The target was histidine kinase CKI1 from Arabidopsis thaliana.

Target sequence: RVLVVDDNFISRKVATGKLKKMGVSEVEQCDSGKEALRLVTEGLTQREEQGSVDKLPFDYIFMDCQMPEMDGYEATREIRKVEKSYGVRTPIIAVSGHDPGSEEARETIQAGMDAFLDKSLNQLANVIREIESK

Starting antibody Fv, numbered sequentially along each chain: VH: QVQLVQSGAEVKKPGASVKVSCKASGYTFTDYYMHWVRQAPGQGLEWMGYINPSGGRTKYHQNFKDRVTMTRDTSISTAYMELSRLRSDDTAVYYCAREGHTDEYYVAFDIWGQGTTVTVSS VL: DIVMSQSPSSLSASVGDRVTITCKSSQSVLYSSENKNYLAWYQQKPGKSPKLLIYWASTRESGVPDRFSGSGSGTDFTLTISSLQPEDFATYYCQQWYDYYTFGQGTKLEIK

In silico complex, binder last:
């Protein structure tokens, strides 16, 4: 089960289509960092109530870096704070329309993102493979 | 055969609610977004919102946000649209429509239900 | 919302005529990263549900006759019926799905 987070409707829909083509059966979408944080928090709360604390609400989160109000870096920091209370860590992949500069690469690491992917998604399978090899 | 079959016509009084069903067959219900579109007599098409049947998440057009609820029952491949606090200008034909996709791209509304006439009269 | 404006609102034509219906969007519906226009055309006959004719501005849906074609990009789009048939009496709608979903107001085609 995958969450795609992007405030741009068409970018979000295109990403969903590409993930489904790769065989991802459950793709959820949301349009803000705040909603992403809410969905993760609710999912962890529900799993705790069901006694499934070692299961994640999402297997992967694809987080657009630039969004209004709460950007992808801030959303990731807040998600990591919530996850710490549950002892879990969801793979969060940064998504951007351009290659990261050195400052952006540093912010990706500091926010707690696990990988970087441009919006073309051409490297999607490679990024997932690298995350799962760790 | 891919099809969407909707519930029958409804006559309601102002202030009531109506719930229209849309049963899907011939495809995997949870793989496709389901939309609701209405058409008042002699008027054009008006998008109301959608549901993703896989997770049940919805998005409503702002004109309906306070009065519409879209749900689904995946065990019987059926989507529902409920419109509350009905007014006479809610008299319309209500359609469900599947959002199609090929490969990795969505392709507009490729399958439509037959429509459900809702008449709101005092 | 992206506003979709169709022209004309109605027209009358004879069997065999070439018919052109236009649709203008208030914003571009071209997703330049994929070079796709998120614009569709639907046909609706009296008492029937709409039927998808064209998607991505110019791609014909399966089973749609070759006389229907779509063209245009960005904000200006055209549906053309190259040789009008009696069964083409209908109202035609354009729709964008670039930023959520909106329909044009419709173009009613009457056959003389």
């Amino acid at each position: 089960r995958v969450l795609v987070v992007d405030d741009n409707f068409i970018s979000r829909k295109v990403a969903t289509g590409k993930l489904k083509k790769m065989g991802v059966s459950e793709v959820e979408q949301c349009d803000s960092g705040k909603e992403a944080l809410r969905l993760v928090t609710e999912g962890l709360t529900q799993r705790e109530e069901q006694g499934s604390v070692d299961k994640l609400p999402f297997d992967y989160i694809f987080m657009d870096c630039q969004m209004p109000e709460m950007d992808g870096y801030e959303a990731t920091r807040e998600i990591r704070k919530v996850e710490k209370s549950y002892g879990v860590r969801t793979p969060i992949i940064a998504v951007s329309g351009h290659d990261p500069g050195s400052e952006e690469a540093r912010e990706t690491i500091q926010a707690g993102m696990d990988a970087f992917l441009d919006k073309s998604l051409n490297q999607l399978a490679n990024v997932i493979r690298e995350i799962e090899s760790k | 055969q891919v099809q969407l079959v909707q519930s029958g016509a409804e006559v309601k009084k102002p202030g009531a609610s109506v719930k229209v069903s849309c049963k899907a067959s011939g495809y995997t219900f949870t793989d496709y977004y389901m939309h609701w579109v209405r058409q008042a007599p002699g008027q054009g098409l008006e998008w109301m919102g959608y549901i993703n049947p896989s997770g049940g998440r919805t998005k409503y057009h702002q004109n309906f946000k306070d009065r519409v609820t879209m749900t689904r029952d995946t065990s019987i491949s059926t989507a529902y649209m409920e419109l509350s606090r009905l007014r006479s200008d809610d008299t319309a034909v209500y359609y469900c429509a599947r959002e199609g996709h090929t490969d990795e791209y969505y392709v507009a509304f490729d399958i439509w239900g037959q429509g459900t006439t809702v008449t709101v009269s005092s | 919302d992206i506003v979709m404006s169709q022209s004309p609102s109605s027209l009358s034509a004879s069997v065999g005529d070439r018919v052109t219906i236009t649709c203008k969007s208030s914003q571009s519906v071209l997703y330049s990263s994929e070079n796709k226009n998120y614009l569709a055309w639907y046909q609706q006959k009296p008492g029937k549900s709409p039927k998808l004719l064209i998607y991505w501005a110019s791609t014909r849906e399966s089973g749609v006759p070759d006389r229907f074609s779509g063209s245009g990009s960005g904000t200006d789009f055209t549906l053309t019926i190259s040789s009008l048939q009696p069964e083409d009496f209908a109202t035609y709608y354009c729709q964008q799905w670039y930023d959520y979903y909106t329909f044009g107001q419709g173009t009613k085609l009457e056959i003389k």

All structures and effects were computational predictions, and none was measured in the laboratory.

The predicted interaction between CKI1 and the VL Glu34→Gln mutant suffered relative to the starting design. In CDR-L1, Glu34 had formed a salt bridge with target Lys18. Glutamine kept the length of the side chain but removed its charge, and the mutant could not be placed reliably on the target. This suggested a role for negative charge here, and the starting sequence remained the working design.

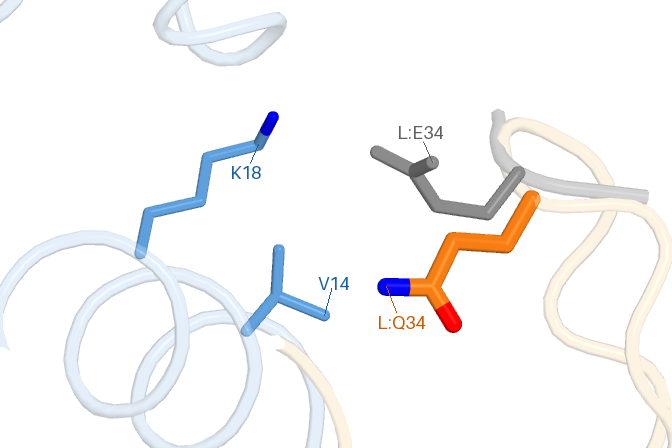
VL Glu34→Gln, with the old side chain in gray, the new one in orange, and target Val14 and Lys18 in blue. Only one of the repeated predictions is pictured each time, with dashes for its possible hydrogen bonds; only those that persist from model to model count as bonds in the text.

Carrying VH Glu104→Gln, the antibody was predicted to bind about as well as the working design. This CDR-H3 residue had rested against target Lys21, whereas the glutamine lay against Lys18. Elsewhere, VH Asp31 lost its backbone hydrogen bond to target Lys20, and VH Arg57 exchanged its packing against target Glu28 and Leu39 for a hydrogen bond to the Gln29 backbone. The rearrangement brought no net benefit and was not kept.

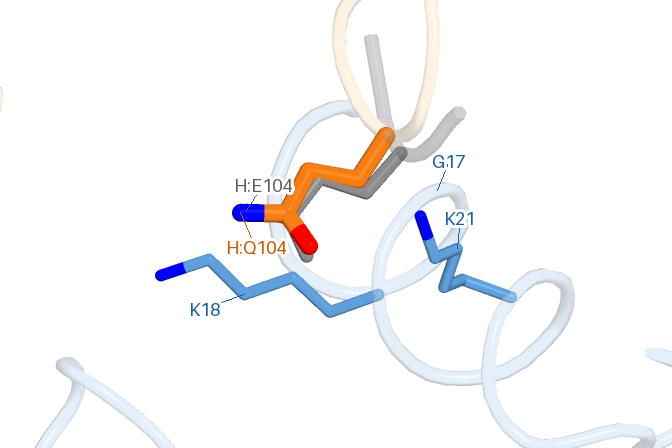
VH Glu104→Gln with target Gly17, Lys18 and Lys21.

The modelled complex between CKI1 and the VL Glu34→Ser mutant held together far less tightly than that of the working design. Serine, short and neutral, offered neither the charge nor the reach that had paired glutamate with target Lys18, and no dependable binding orientation emerged. The substitution was discarded.

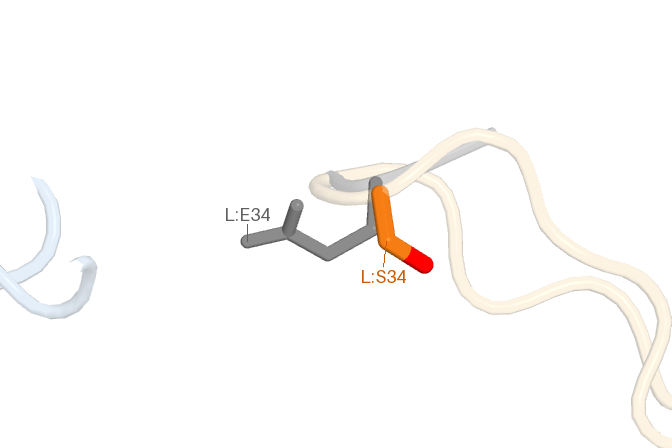
VL Glu34→Ser, with the previous binder superimposed on the mutant's pose.

VL Glu34→Asp was predicted to be an improvement. The shorter aspartate gave up the salt bridge to target Lys18 and only grazed Val14, so direct contacts did not explain the gain. Since both acidic residues outperformed both neutral ones, negative charge near this lysine-rich target helix may have mattered more than a particular ion pair. The mutant became the working design.

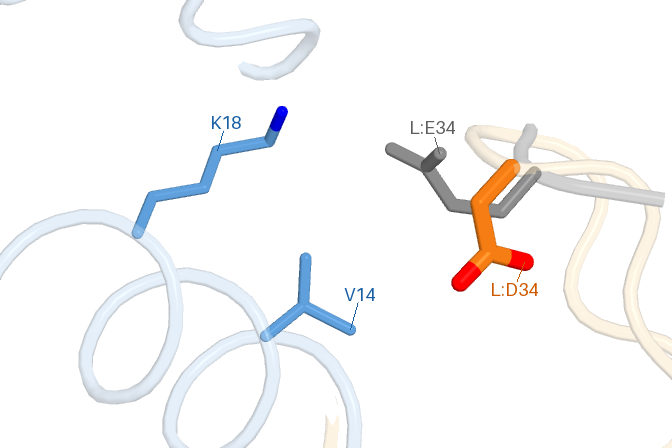
VL Glu34→Asp with target Val14 and Lys18.

In silico, the affinity of the VH Asp103→Tyr mutant declined relative to the working design. Asp103, in CDR-H3, had paired with target Lys21 in the starting design but by now only brushed Gly17 and Lys21, and the larger tyrosine did no more. New contacts appeared elsewhere: VH Tyr33 hydrogen-bonded to the target Val27 backbone, VH Asn52 did so to target Glu28, and VH Ser54 met target Glu26. These gains left the decline unexplained, and aspartate was retained.

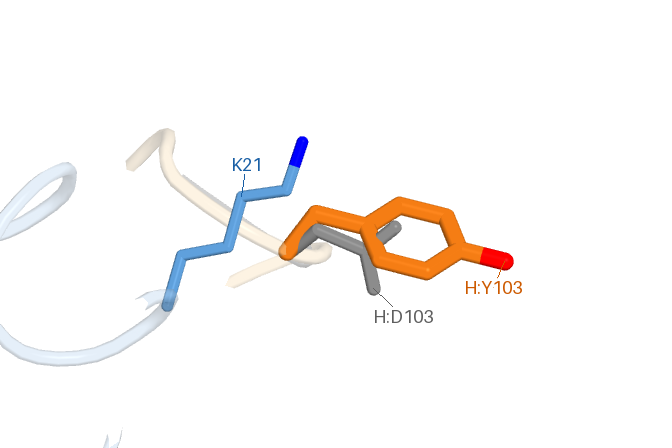
VH Asp103→Tyr with target Lys21.

The computed interaction between CKI1 and the VH Asp103→Asn mutant was essentially unaffected. Aspartate had lightly touched target Gly17 and Lys21, and the similarly sized asparagine skimmed only Lys21. Target Lys18 gained a backbone-to-backbone hydrogen bond with VH Glu104 and a hydrogen bond with VH Tyr105. The charge at VH 103 thus appeared dispensable, and the working design was left unchanged.

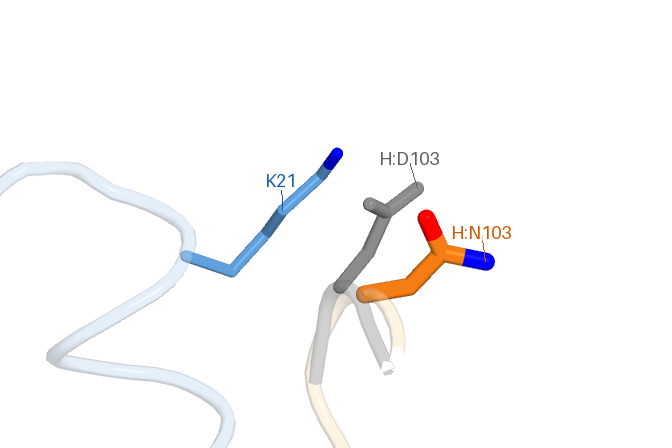
VH Asp103→Asn with target Lys21.

With VH Glu99→Trp, the antibody was expected to be a much weaker binder than the working design. Glu99, at the base of CDR-H3, had formed a salt bridge with target Lys13. Tryptophan removed that charge pairing and introduced a bulky ring. Either change could have been responsible, but the mutant's placement was too uncertain to distinguish them. Glutamate was kept.

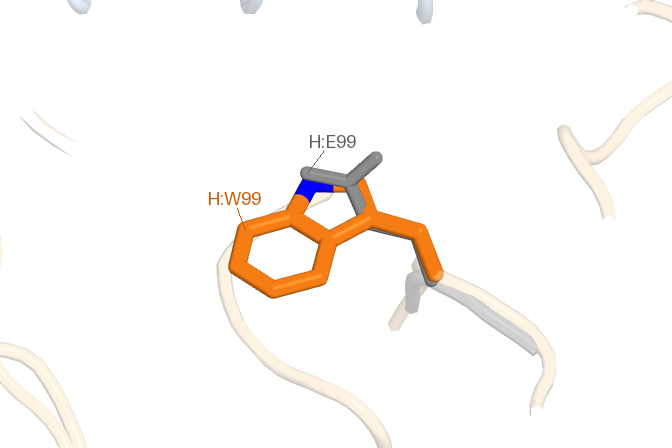
VH Glu99→Trp, with the previous binder superimposed on the mutant's pose.

CKI1 and the VH Asp103→Gly mutant formed a tighter predicted complex than the working design did. Contact remained marginal, with glycine brushing target Lys20 as well as Gly17 and Lys21. Across this position, a larger residue had done worse, one of similar size had made little difference, and the smallest had done best. Reduced bulk or greater backbone freedom may therefore have helped the loop settle against the helix. Gly103 was carried forward alongside VL Asp34.

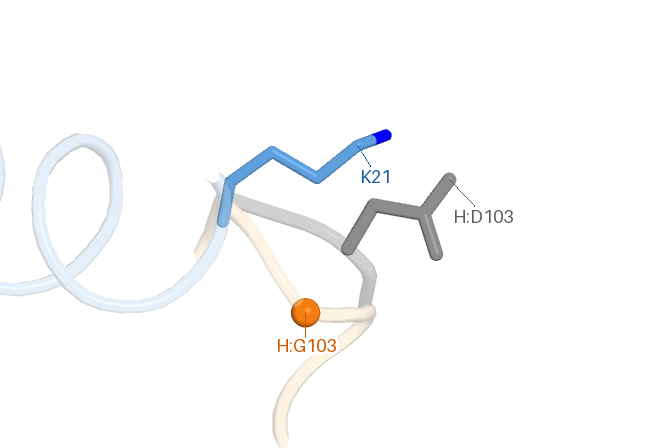
VH Asp103→Gly with target Lys21.

VH Arg57→Leu was likely neutral for predicted binding. In CDR-H2, arginine had formed salt bridges with target Glu28 and Glu35 while lying close to the like-charged Arg38. Leucine instead packed against target Glu28, and VH Tyr33 gained contact with target Lys13. The new packing and the relief of repulsion may have offset the lost ion pairs. Arginine stayed in the working design.

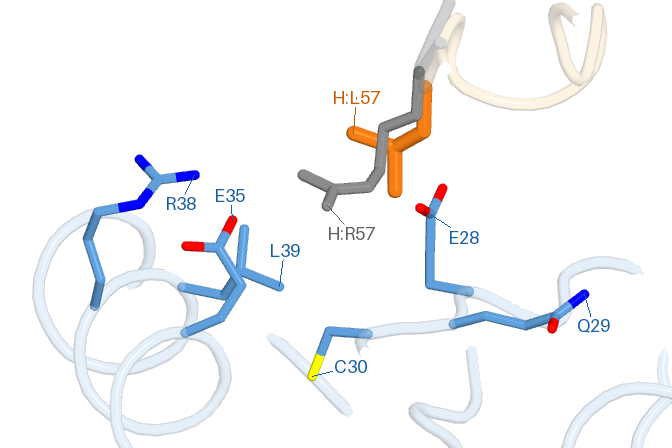
VH Arg57→Leu with target Glu28, Gln29, Cys30, Glu35, Arg38 and Leu39.

The computed affinity of the VL Tyr101→Gln mutant fell sharply relative to the working design. This CDR-L3 tyrosine had packed against target Phe9, and without it no reliable arrangement of the complex was obtained. A flexible, polar glutamine was presumably a poor replacement for a broad aromatic surface beside the phenyl ring. The substitution was rejected.

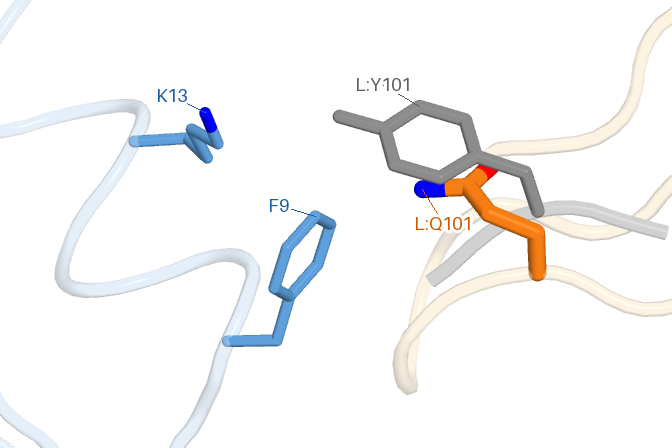
VL Tyr101→Gln with target Phe9 and Lys13.

The predicted interaction between CKI1 and the VH His101→Tyr mutant benefited greatly. The CDR-H3 histidine had made no consistent contact with the target. Tyrosine packed against target Gly17 and Lys20 and hydrogen-bonded to the backbone of Gly17 and Lys21. Because glycine leaves a helix backbone exposed, the site plausibly suited a longer ring tipped with a hydroxyl.

Other contacts shifted too. VH Glu104 gained a salt bridge with target Lys21, VH Tyr105 settled against target Lys18, and VH Arg57 packed against target Glu28 and no longer lay near Arg38. VH Tyr101 joined the working design.

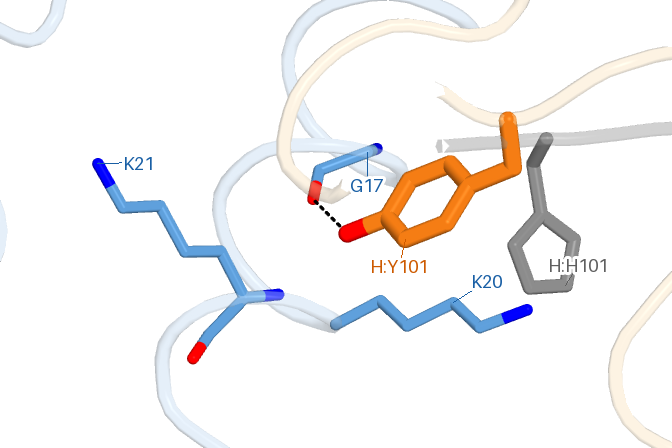
VH His101→Tyr with target Gly17, Lys20 and Lys21.

Carrying VH Tyr106→Phe, the antibody was predicted to bind much as the working design did. Both CDR-H3 rings lay across target Lys13, Thr16 and Gly17, although in the mutant VH Glu104 no longer packed against target Lys18. The ring therefore seemed sufficient without its hydroxyl. With no advantage to the change, tyrosine was retained.

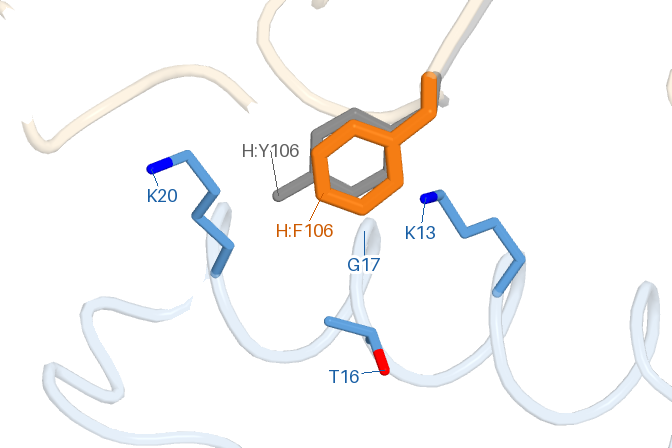
VH Tyr106→Phe with target Lys13, Thr16, Gly17 and Lys20.

The modelled complex between CKI1 and the VL Asp99→Phe mutant was less tightly bound than that of the working design. In CDR-L3, aspartate had only grazed target Phe9, whereas phenylalanine packed against it. However, packing was lost between VH Glu104 and target Lys18 and between VL Ser33 and target Lys119. Accommodating another ring may have shifted the antibody at the expense of more distant contacts, and the mutant was set aside.

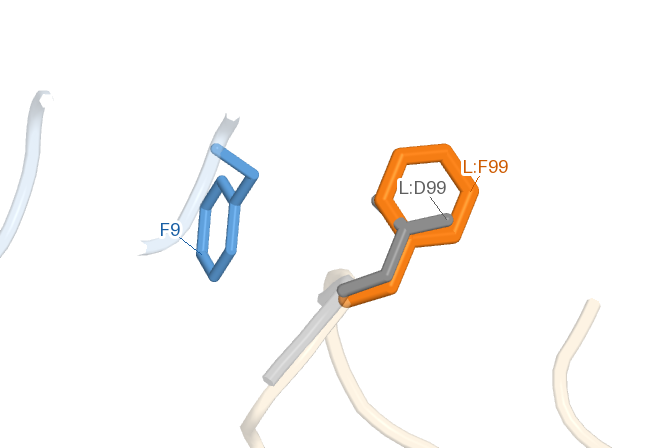
VL Asp99→Phe with target Phe9.

VH Glu104→Trp was predicted to be a setback. In the working design, glutamate packed against and formed salt bridges with target Lys18 and Lys21, and shared a backbone hydrogen bond with Lys18. Tryptophan covered target Val14, Gly17, Lys18 and Lys21 but made none of those polar interactions.

VH Tyr33 and Tyr105 gained packing against target Lys13 and Val14, respectively. Meanwhile, VH Tyr105 lost its hydrogen bond to target Lys18, and VH Arg57 lost both its packing and its salt bridge with target Glu28. Broader nonpolar contact apparently failed to compensate, and glutamate was kept.

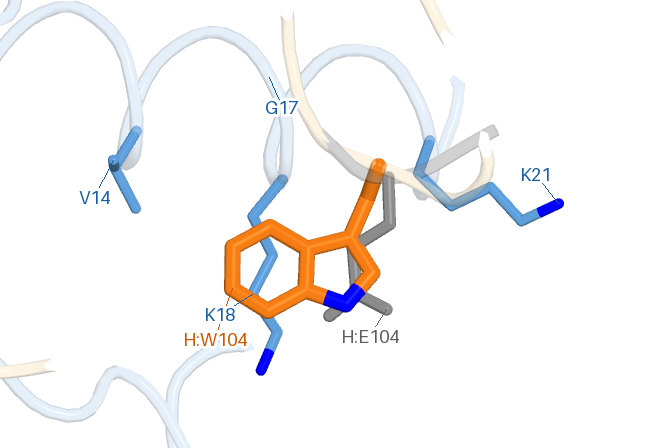
VH Glu104→Trp with target Val14, Gly17, Lys18 and Lys21.

The best design overall combined VL Glu34→Asp, VH Asp103→Gly and VH His101→Tyr. It was predicted to bind far better than the starting antibody, and its interface was modelled with confidence.

Final sequence: VH: QVQLVQSGAEVKKPGASVKVSCKASGYTFTDYYMHWVRQAPGQGLEWMGYINPSGGRTKYHQNFKDRVTMTRDTSISTAYMELSRLRSDDTAVYYCAREGYTGEYYVAFDIWGQGTTVTVSS VL: DIVMSQSPSSLSASVGDRVTITCKSSQSVLYSSDNKNYLAWYQQKPGKSPKLLIYWASTRESGVPDRFSGSGSGTDFTLTISSLQPEDFATYYCQQWYDYYTFGQGTKLEIK

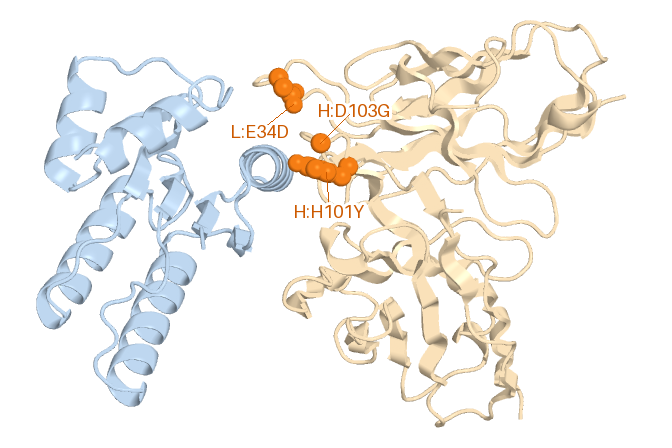
The final complex, with CKI1 in pale blue, the antibody in pale orange, and side chains that differ from the start as orange spheres.

Taken together, the predictions favored aromatic and acidic side chains along the CKI1 helix running from Phe9 to Lys21. At one end, VL Tyr100 and Tyr101 met target Phe9, while VL Tyr31, Tyr38 and Tyr98 surrounded target Ile10, though only Tyr101 among these was varied. Further along, the models favored a tyrosine at VH 101 reaching the backbone around target Gly17, and accepted either tyrosine or phenylalanine at VH 106.

The preferred acidic residues were VH Glu99 opposite target Lys13, an aspartate at VL 34, and VH Glu104 beside target Lys18 and Lys21, although glutamine was tolerated at VH 104 in the starting background. Glycine did best at VH 103, and VH 57 accepted arginine or leucine. The predictions disfavored neutral residues at VL 34, loss of the ring at VL 101, and bulky aromatics at VH 99, 103 and 104 or VL 99, even where these added contacts.